Designing a helical minibinder against Csm2

A helical protein surface poses a chemical problem: its small and nonpolar side chains offer area to bury, but the charged groups among them need water or a suitable partner. The site studied here, on the CRISPR system Cms protein Csm2 from Rhodothermus, mixed alanines, valines and aromatic rings with acidic and basic residues. All effects on binding described here were calculated, as were the structures, and none was measured.

Target sequence: MNIPGDLAKLKPEEIDSLANEMGRKYAQNVKTAQVRNVFAHINRMRTRMRRGQGIGPEMRRDLVMLKPRLAYAGGRQKEVRPMSDDLRQAVDAVLNSQNFEQALRNFFDLVEAIVAYHKYHGGTDN

Starting sequence of the 66-residue binder: LKELIKEIEKVYFDLVIPRYLSRHIPDPEIKRRNLYLYKKYKKELAILKAELAELIAEMEGGGENQ

Folding the sequences together gives this model.
């Protein structure tokens, strides 16, 4: 996967294209339940951002702590590791961004699109 | 309460997929099927959220006076 160093620089079409590639890759080995677990945690972060009105140091800390959580998921289940590695790279692209808020919004959009493309490319619940 | 919240999260996950695909996949048959699924899950989610709101109101009313 070619994840840019600054996620804020992705345009909507580029988010869609990247998510399509990632979803296709993950559909081969990652099951829907595994995707759901990662999505649920990230979506709770997004909900707090929307309700909290601004992005403070708690969100940056939560994003940093997402990295070991993703590594744990990939260490526990070998087939999840490519996805966990890619998502940790995306987290770094948010943390290193010159526009943290835009990068974070793009990260949440990317994850949602990956979930959709994972299903679209035949990811199974089995 | 926790079980209702878990069901809301599950239905939301199921909703995200057809919402995205109906907007981004160009095949008109795929768009129509996913739009139908999106509307179905959106209705289910609204019902569950209304049930949650009622449950919360009952807990607060029951804890007050009456």
């Amino acid at each position: 996967m070619n994840i840019p160093g600054d996620l804020a620089k992705l345009k909507p079409e580029e988010i869609d294209s990247l998510a399509n590639e990632m979803g296709r890759k993950y559909a081969q080995n990652v099951k829907t339940a595994q995707v759901r677990n990662v999505f649920a945690h990230i979506n709770r972060m997004r909900t707090r951002m929307r309700r909290g009105q601004g992005i403070g140091p708690e969100m940056r800390r939560d994003l940093v702590m997402l990295k070991p959580r993703l590594a744990y998921a990939g260490g526990r289940q070998k087939e999840v590791r490519p996805m966990s590695d890619d998502l940790r790279q995306a987290v770094d692209a948010v943390l290193n961004s010159q526009n943290f808020e835009q990068a974070l919004r793009n990260f949440f959009d990317l994850v949602e699109a990956i979930v959709a493309y994972h299903k679209y490319h035949g990811g199974t619940d089995n | 309460l926790k079980e209702l919240i878990k069901e809301i999260e599950k239905v939301y996950f199921d909703l995200v997929i057809p919402r995205y695909l109906s907007r981004h996949i160009p095949d008109p048959e795929i768009k129509r099927r996913n739009l139908y699924l999106y509307k179905k899950y959106k209705k289910e989610l609204a019902i569950l959220k209304a049930e949650l709101a009622e449950l919360i109101a009952e807990m607060e009313g029951g804890g007050e006076n009456q």

The binder approached mainly through its first helix. Its Tyr12, Phe13 and Val16 gathered around the target's Phe39, while Ile17, Tyr20 and Leu21 lay over the target's Ala116. Binder Glu9 and Arg19 formed salt bridges with target Arg44 and Glu112, respectively. Each round mutated the binder and was compared with the parent sequence, meaning the best design up to that point.

1. Y12L, F13L and R19Q made predicted affinity far lower, and the start remained the parent. Tyr12 had rested on the target's Phe39 and Asn43, and Phe13 on its Thr32, Val35, Arg36, Phe39 and Val115. The variant could not be placed reliably. Leucine offers less surface than either ring, and glutamine cannot replace the charge Arg19 presented to Glu112, so any of these changes could have contributed.

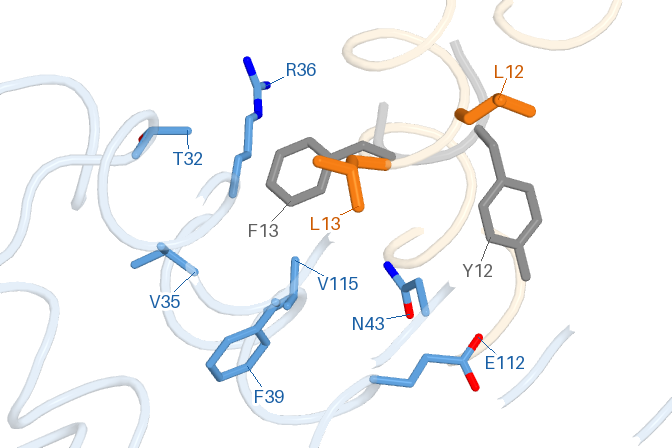
F13L and Y12L near target Val35, Phe39 and Asn43, with old side chains gray, new ones orange and target residues blue. Here and below, any dashes link polar atoms that lie close in one sampled model; some don't hold up in repeat predictions, and the text doesn't count them.

2. P26S in the loop and M59V in the second helix were predicted to stabilize the complex, and both entered the parent sequence. Neither position touched the target consistently before or after, so contacts did not explain the gain. An effect on the binder's own fold was possible.

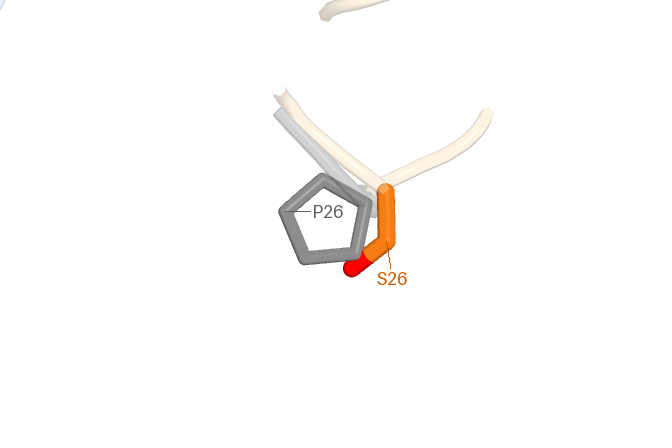
P26S, with no target residue near enough to be drawn.

3. With K10Y, P18A and E58A, predicted affinity was higher, and all were carried forward. Tyr10 lay against target Arg36, as Lys10 had, but without setting a positive charge beside it. Positions 18 and 58 had no persistent target contact, though replacing proline with alanine restores a backbone hydrogen-bond donor and may have steadied the first helix. Binder Leu21 lost a contact with target Tyr117. No single mutation could be credited.

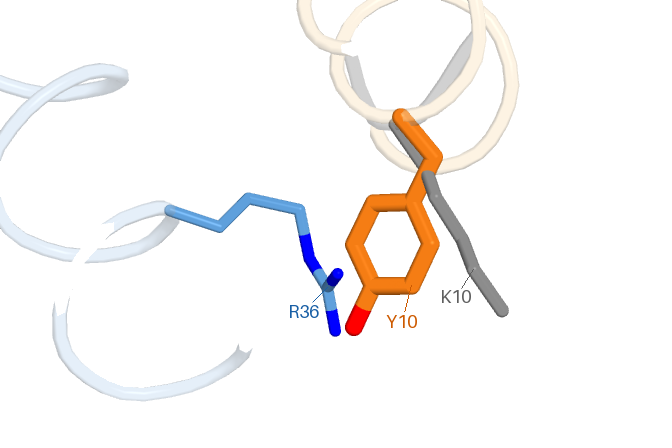
K10Y beside target Arg36.

4. Y20W and L21Y were predicted to destabilize the complex severely and were discarded. Tyr20 had hydrogen-bonded to target Asp16 while covering Ala113, Ala116 and Tyr117, and Leu21 had met Ala116 and Tyr120. No dependable binding geometry emerged. Alanines let a partner helix approach closely, so the larger rings may have lacked room.

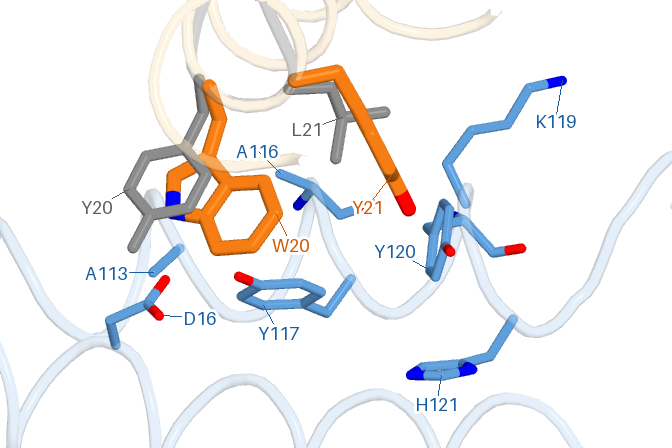
Y20W and L21Y laid onto the earlier design's pose, near target Asp16, Ala116, Tyr117 and Tyr120.

5. Predicted affinity was much lower with Y10I and I17M, so the parent stood. Ile10 still touched target Arg36, and Met17 retained the contacts of Ile17 with Val115, Ala116 and Lys119. Elsewhere, binder Tyr12 lost target Asn43 and Leu21 regained Tyr117. These small shifts did not readily explain so large a loss.

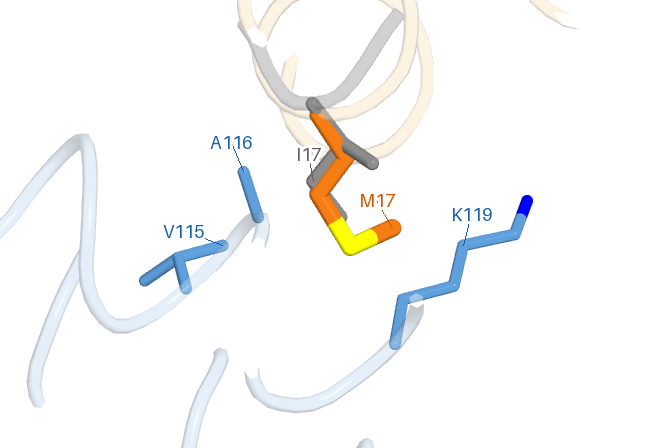
I17M against target Val115, Ala116 and Lys119.

6. The pair Y12I and Y20V gave far lower predicted affinity and was dropped. Ile12 lost the target's Phe39 and only grazed Asn43. Val20 touched Glu112 and Ala116 but gave up Ala113, Tyr117 and the hydrogen bond to Asp16. Binder Arg19 also came near target Arg46, a like charge. The short, branched side chains apparently could not span the surface that the tyrosines had covered.

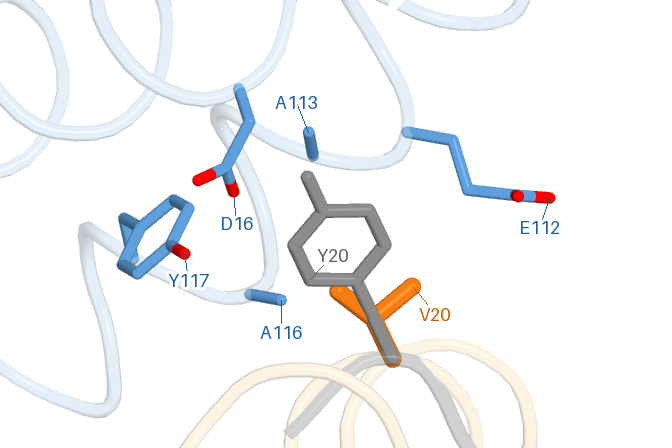
Y20V among target Asp16, Glu112, Ala116 and Tyr117.

7. Together, E9Q, I17V and I30M were predicted to destabilize the complex greatly, and none was kept. Val17 retained its predecessor's partners, and Met30, in the second helix, lay on target Tyr120 as Ile30 had. Neutral Gln9, however, lost the salt bridge to Arg44. That was the clearest change, although poorer packing at the other positions could also have mattered.

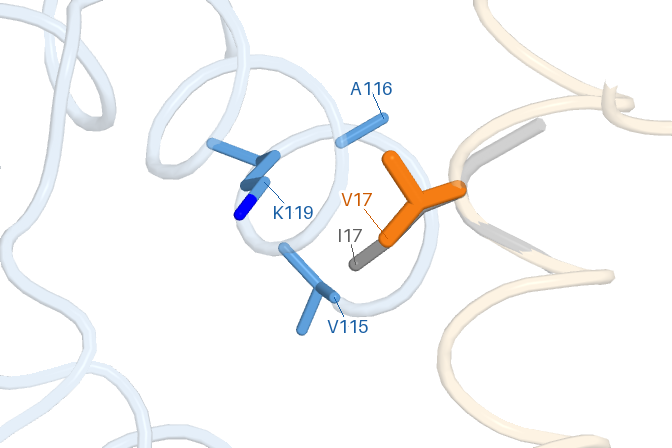
I17V beside target Val115, Ala116 and Lys119.

8. For F13T and Y20L, predicted affinity was far lower, leaving the parent unchanged. The model found no convincing placement for the variant. Threonine was probably too small for the patch between the target's Val35, Phe39 and Val115, and leucine had no hydroxyl to offer Asp16.

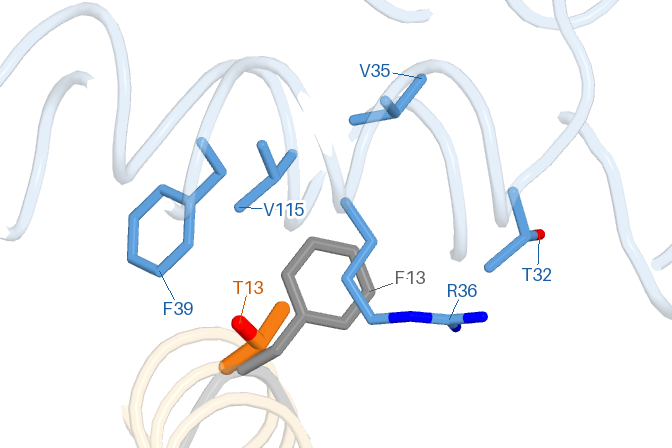
F13T laid onto the earlier design's pose, near target Val35, Arg36, Phe39 and Val115.

9. V16M, I17E and H24R were rejected, with much lower predicted affinity. Val16 had fitted against target Phe39 and Glu112, while His24 had only brushed Asp16 and Tyr117. The variant's position was uncertain. Methionine may have crowded the space of Val16, and Glu17 would have brought a charge onto nonpolar Val115 and Ala116, a cost that nearby Lys119 might not repay.

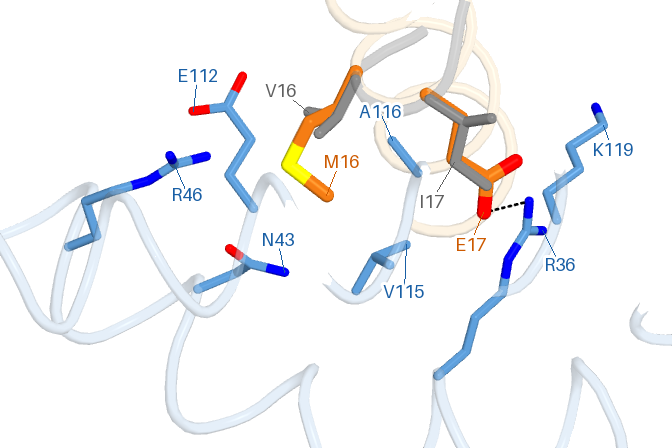
I17E and V16M near target Glu112, Val115, Ala116 and Lys119.

10. I17Q with R19S gave lower predicted affinity, a clear but not drastic loss, and the parent was retained. Gln17 preserved the packing on target Val115, Ala116 and Lys119 and added a hydrogen bond to the Val115 backbone. Ser19 lost the salt bridge to Glu112, which paired with binder Arg23 instead. These replacement interactions may have softened the loss, but a new hydrogen bond did not guarantee a gain.

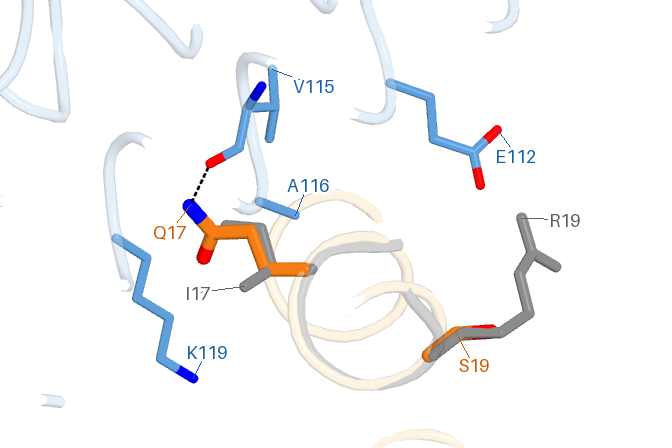
I17Q and R19S near target Glu112, Val115, Ala116 and Lys119.

11. Combining Y12L, F13W and Y20F was predicted to destabilize the complex badly, and the variant was set aside. It had no reliable docked arrangement. Positions 13 and 20 stayed aromatic, but tryptophan may have overfilled the space beside target Phe39, and phenylalanine could not hydrogen-bond to Asp16. The ring lost at position 12 prevented a firmer assignment.

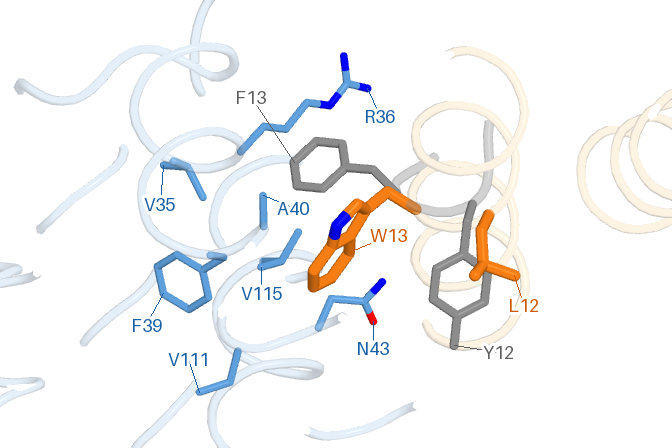
F13W and Y12L near target Val35, Arg36, Phe39 and Asn43.

12. Predicted affinity was far lower after F13I and I30M, which were not retained. Ile13 touched target Arg36 and Phe39 but no longer reached Thr32, Val35 or Val115, while Met30 stayed on Tyr120. Binder Tyr10 lost Arg36 and Tyr12 lost Phe39, although Asp14 gained a salt bridge to Arg36 and Leu21 met Tyr117. This suggested that the Phe13 ring both filled its patch and helped position its neighbors.

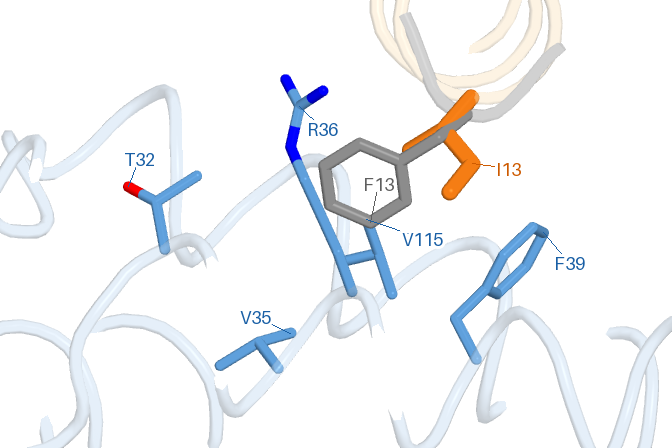
F13I among target Thr32, Val35, Arg36, Phe39 and Val115.

13. Y12W, V16A and Y20D left predicted affinity far lower and did not displace the parent. The complex could not be modelled with confidence. The mutations enlarged one binder residue facing target Phe39 and shrank another. Asp20 would also have replaced a hydrogen-bonding ring with a negative charge near the target's Asp16 and Glu112, a likely source of repulsion.

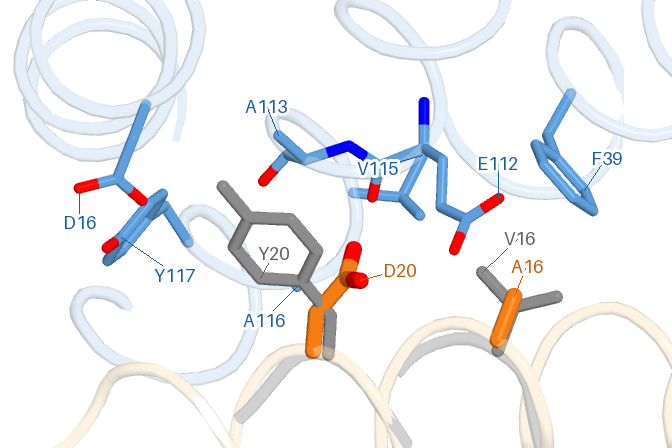
Y20D and V16A laid onto the earlier design's pose, near target Asp16, Phe39, Glu112 and Ala116.

14. The set F13L, L21Y and H24F was predicted to destabilize the complex strongly and was abandoned. No trustworthy pose resulted. Rings added toward the target's Tyr117 and Tyr120 did not make up for the ring removed beside Phe39, and they may have caused crowding themselves.

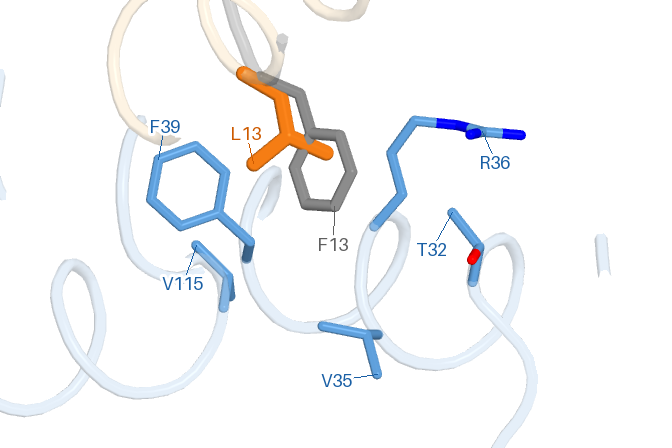
F13L laid onto the earlier design's pose, near target Val35, Phe39 and Val115.

15. With Y10F and F13R, predicted affinity was much lower, and the parent carried on. The binding mode was unresolved. Phe10 merely lacked the hydroxyl of the ring beside target Arg36. Arg13 seemed the likelier cause, since it would have put a positive charge into a largely nonpolar patch bordered by that same arginine.

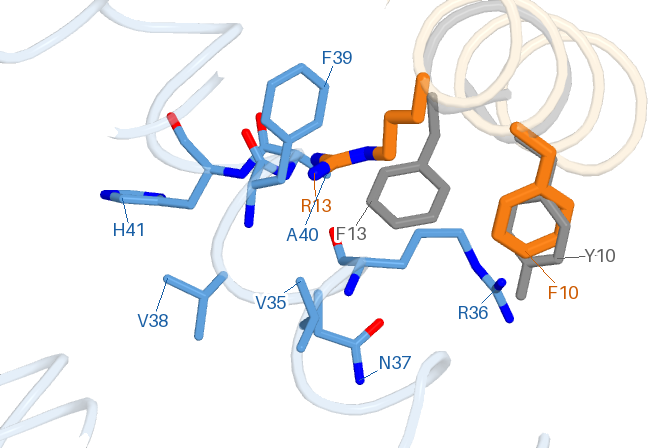
F13R and Y10F laid onto the earlier design's pose, near target Val35, Arg36 and Phe39.

16. Y12Q and F13E also gave far lower predicted affinity and were discarded. This variant had no well-defined position on the target. Glutamate might in principle have paired with Arg36, but both rings that covered Phe39 were gone, and burying polar groups there would probably have been costly.

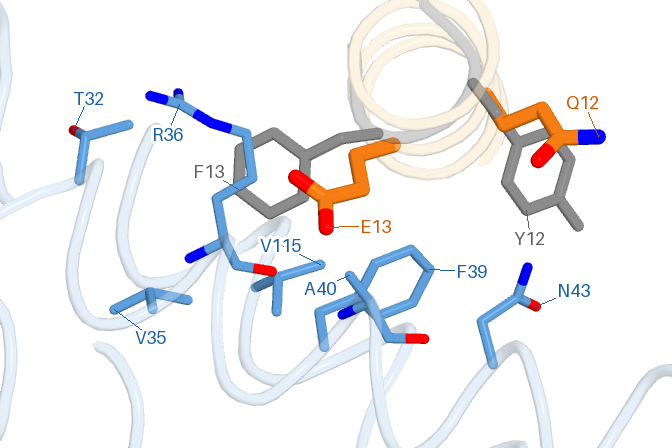
F13E and Y12Q laid onto the earlier design's pose, near target Arg36, Phe39 and Asn43.

17. Y10K, S26P and E54A left predicted affinity essentially unchanged, so the parent was kept. Lys10 lay against target Arg36 as Tyr10 had, and positions 26 and 54 made no lasting target contact in either design. Reversing two accepted mutations at no evident cost suggested that the earlier gains came from M59V and from P18A or E58A, unless E54A had masked a loss.

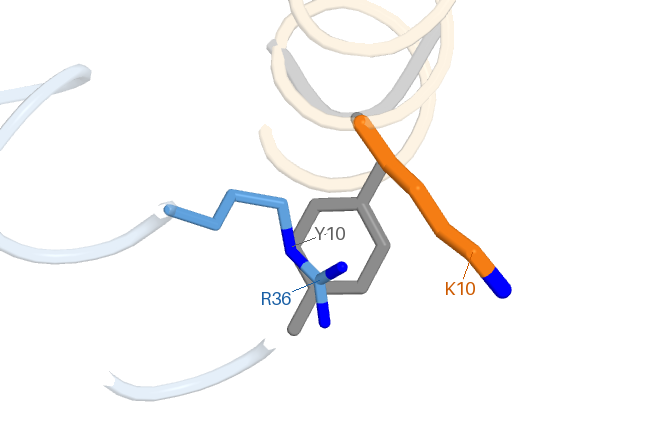
Y10K beside target Arg36.

18. Y12F, I17D and Y20W were predicted to destabilize the complex sharply and were not adopted. Their contacts could not be established. Phe12 kept a ring for target Phe39, but Asp17 would have placed a short, charged group on Val115 and Ala116, and Trp20 may have fitted poorly between Asp16 and Tyr117.

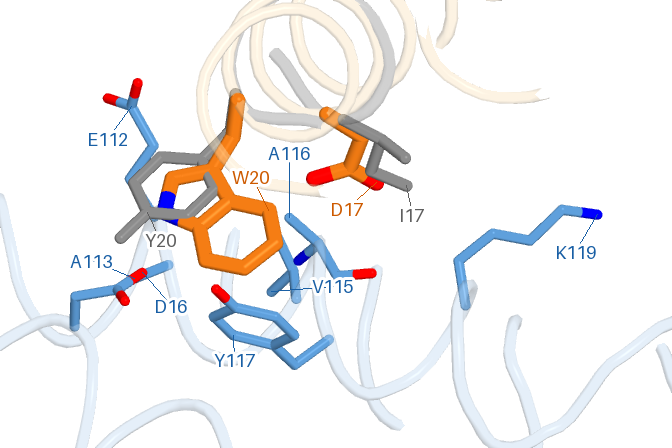
Y20W and I17D laid onto the earlier design's pose, near target Asp16, Val115, Ala116 and Tyr117.

19. After E9D and I25T, predicted affinity was far lower, and the parent stayed. Asp9 kept the negative charge but lost the salt bridge to target Arg44, presumably because it was shorter. In the loop, Ile25 had nestled against Tyr117 and Tyr120, whereas the smaller, more polar Thr25 only skimmed Tyr120. Either loss could have mattered.

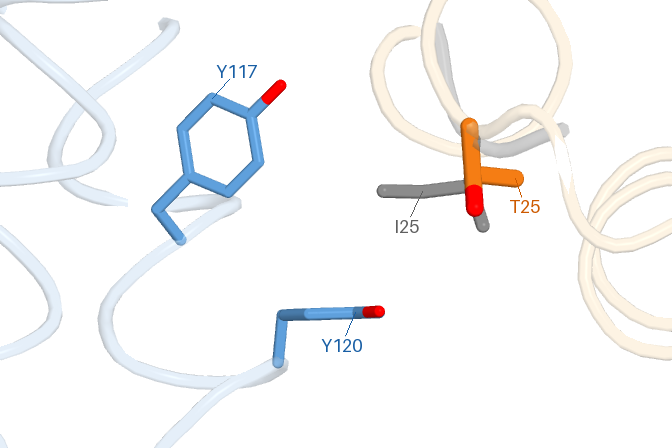
I25T beside target Tyr117 and Tyr120.

The best design was the one from round 3, carrying K10Y, P18A, P26S, E58A and M59V. Its predicted affinity was far higher than that of the start, and its interface was modelled with confidence.

Final sequence: LKELIKEIEYVYFDLVIARYLSRHISDPEIKRRNLYLYKKYKKELAILKAELAELIAAVEGGGENQ

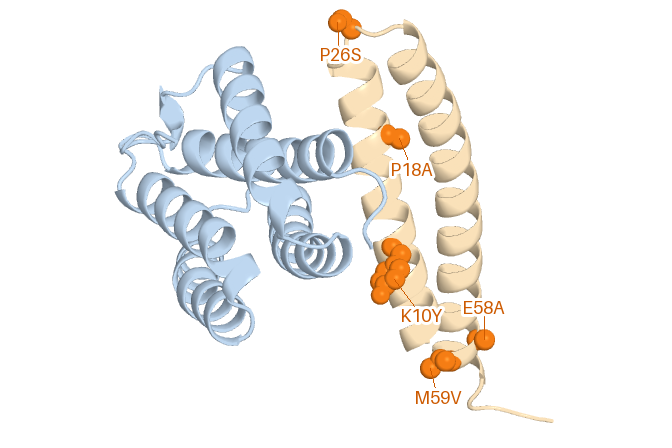
The whole final complex, with the target pale blue, the binder pale orange and side chains that differ from the start shown as orange spheres.

Because mutations always came in groups, preferences at single positions remained inferences. The predictions favored keeping the original binding face: Phe13 between the target's Val35, Phe39 and Val115, Tyr12 on Phe39 and Asn43, and Tyr20 over Ala113, Ala116 and Tyr117 with a hydrogen bond to Asp16. Around these rings they favored aliphatic side chains of the original shape, with Val16 beside Phe39, Ile17 on Val115 and Ala116, and Leu21, Ile25 and Ile30 around Tyr120. The favored charges were Glu9, long enough to reach Arg44, and Arg19 opposite Glu112. Position 10 appeared to accept tyrosine or lysine.

The predictions disfavored resizing the central rings, placing charges at binder positions 13, 17 or 20, and giving up the salt bridges. The combinations they rewarded left the central contacts intact and mostly changed residues that made no steady contact with the target.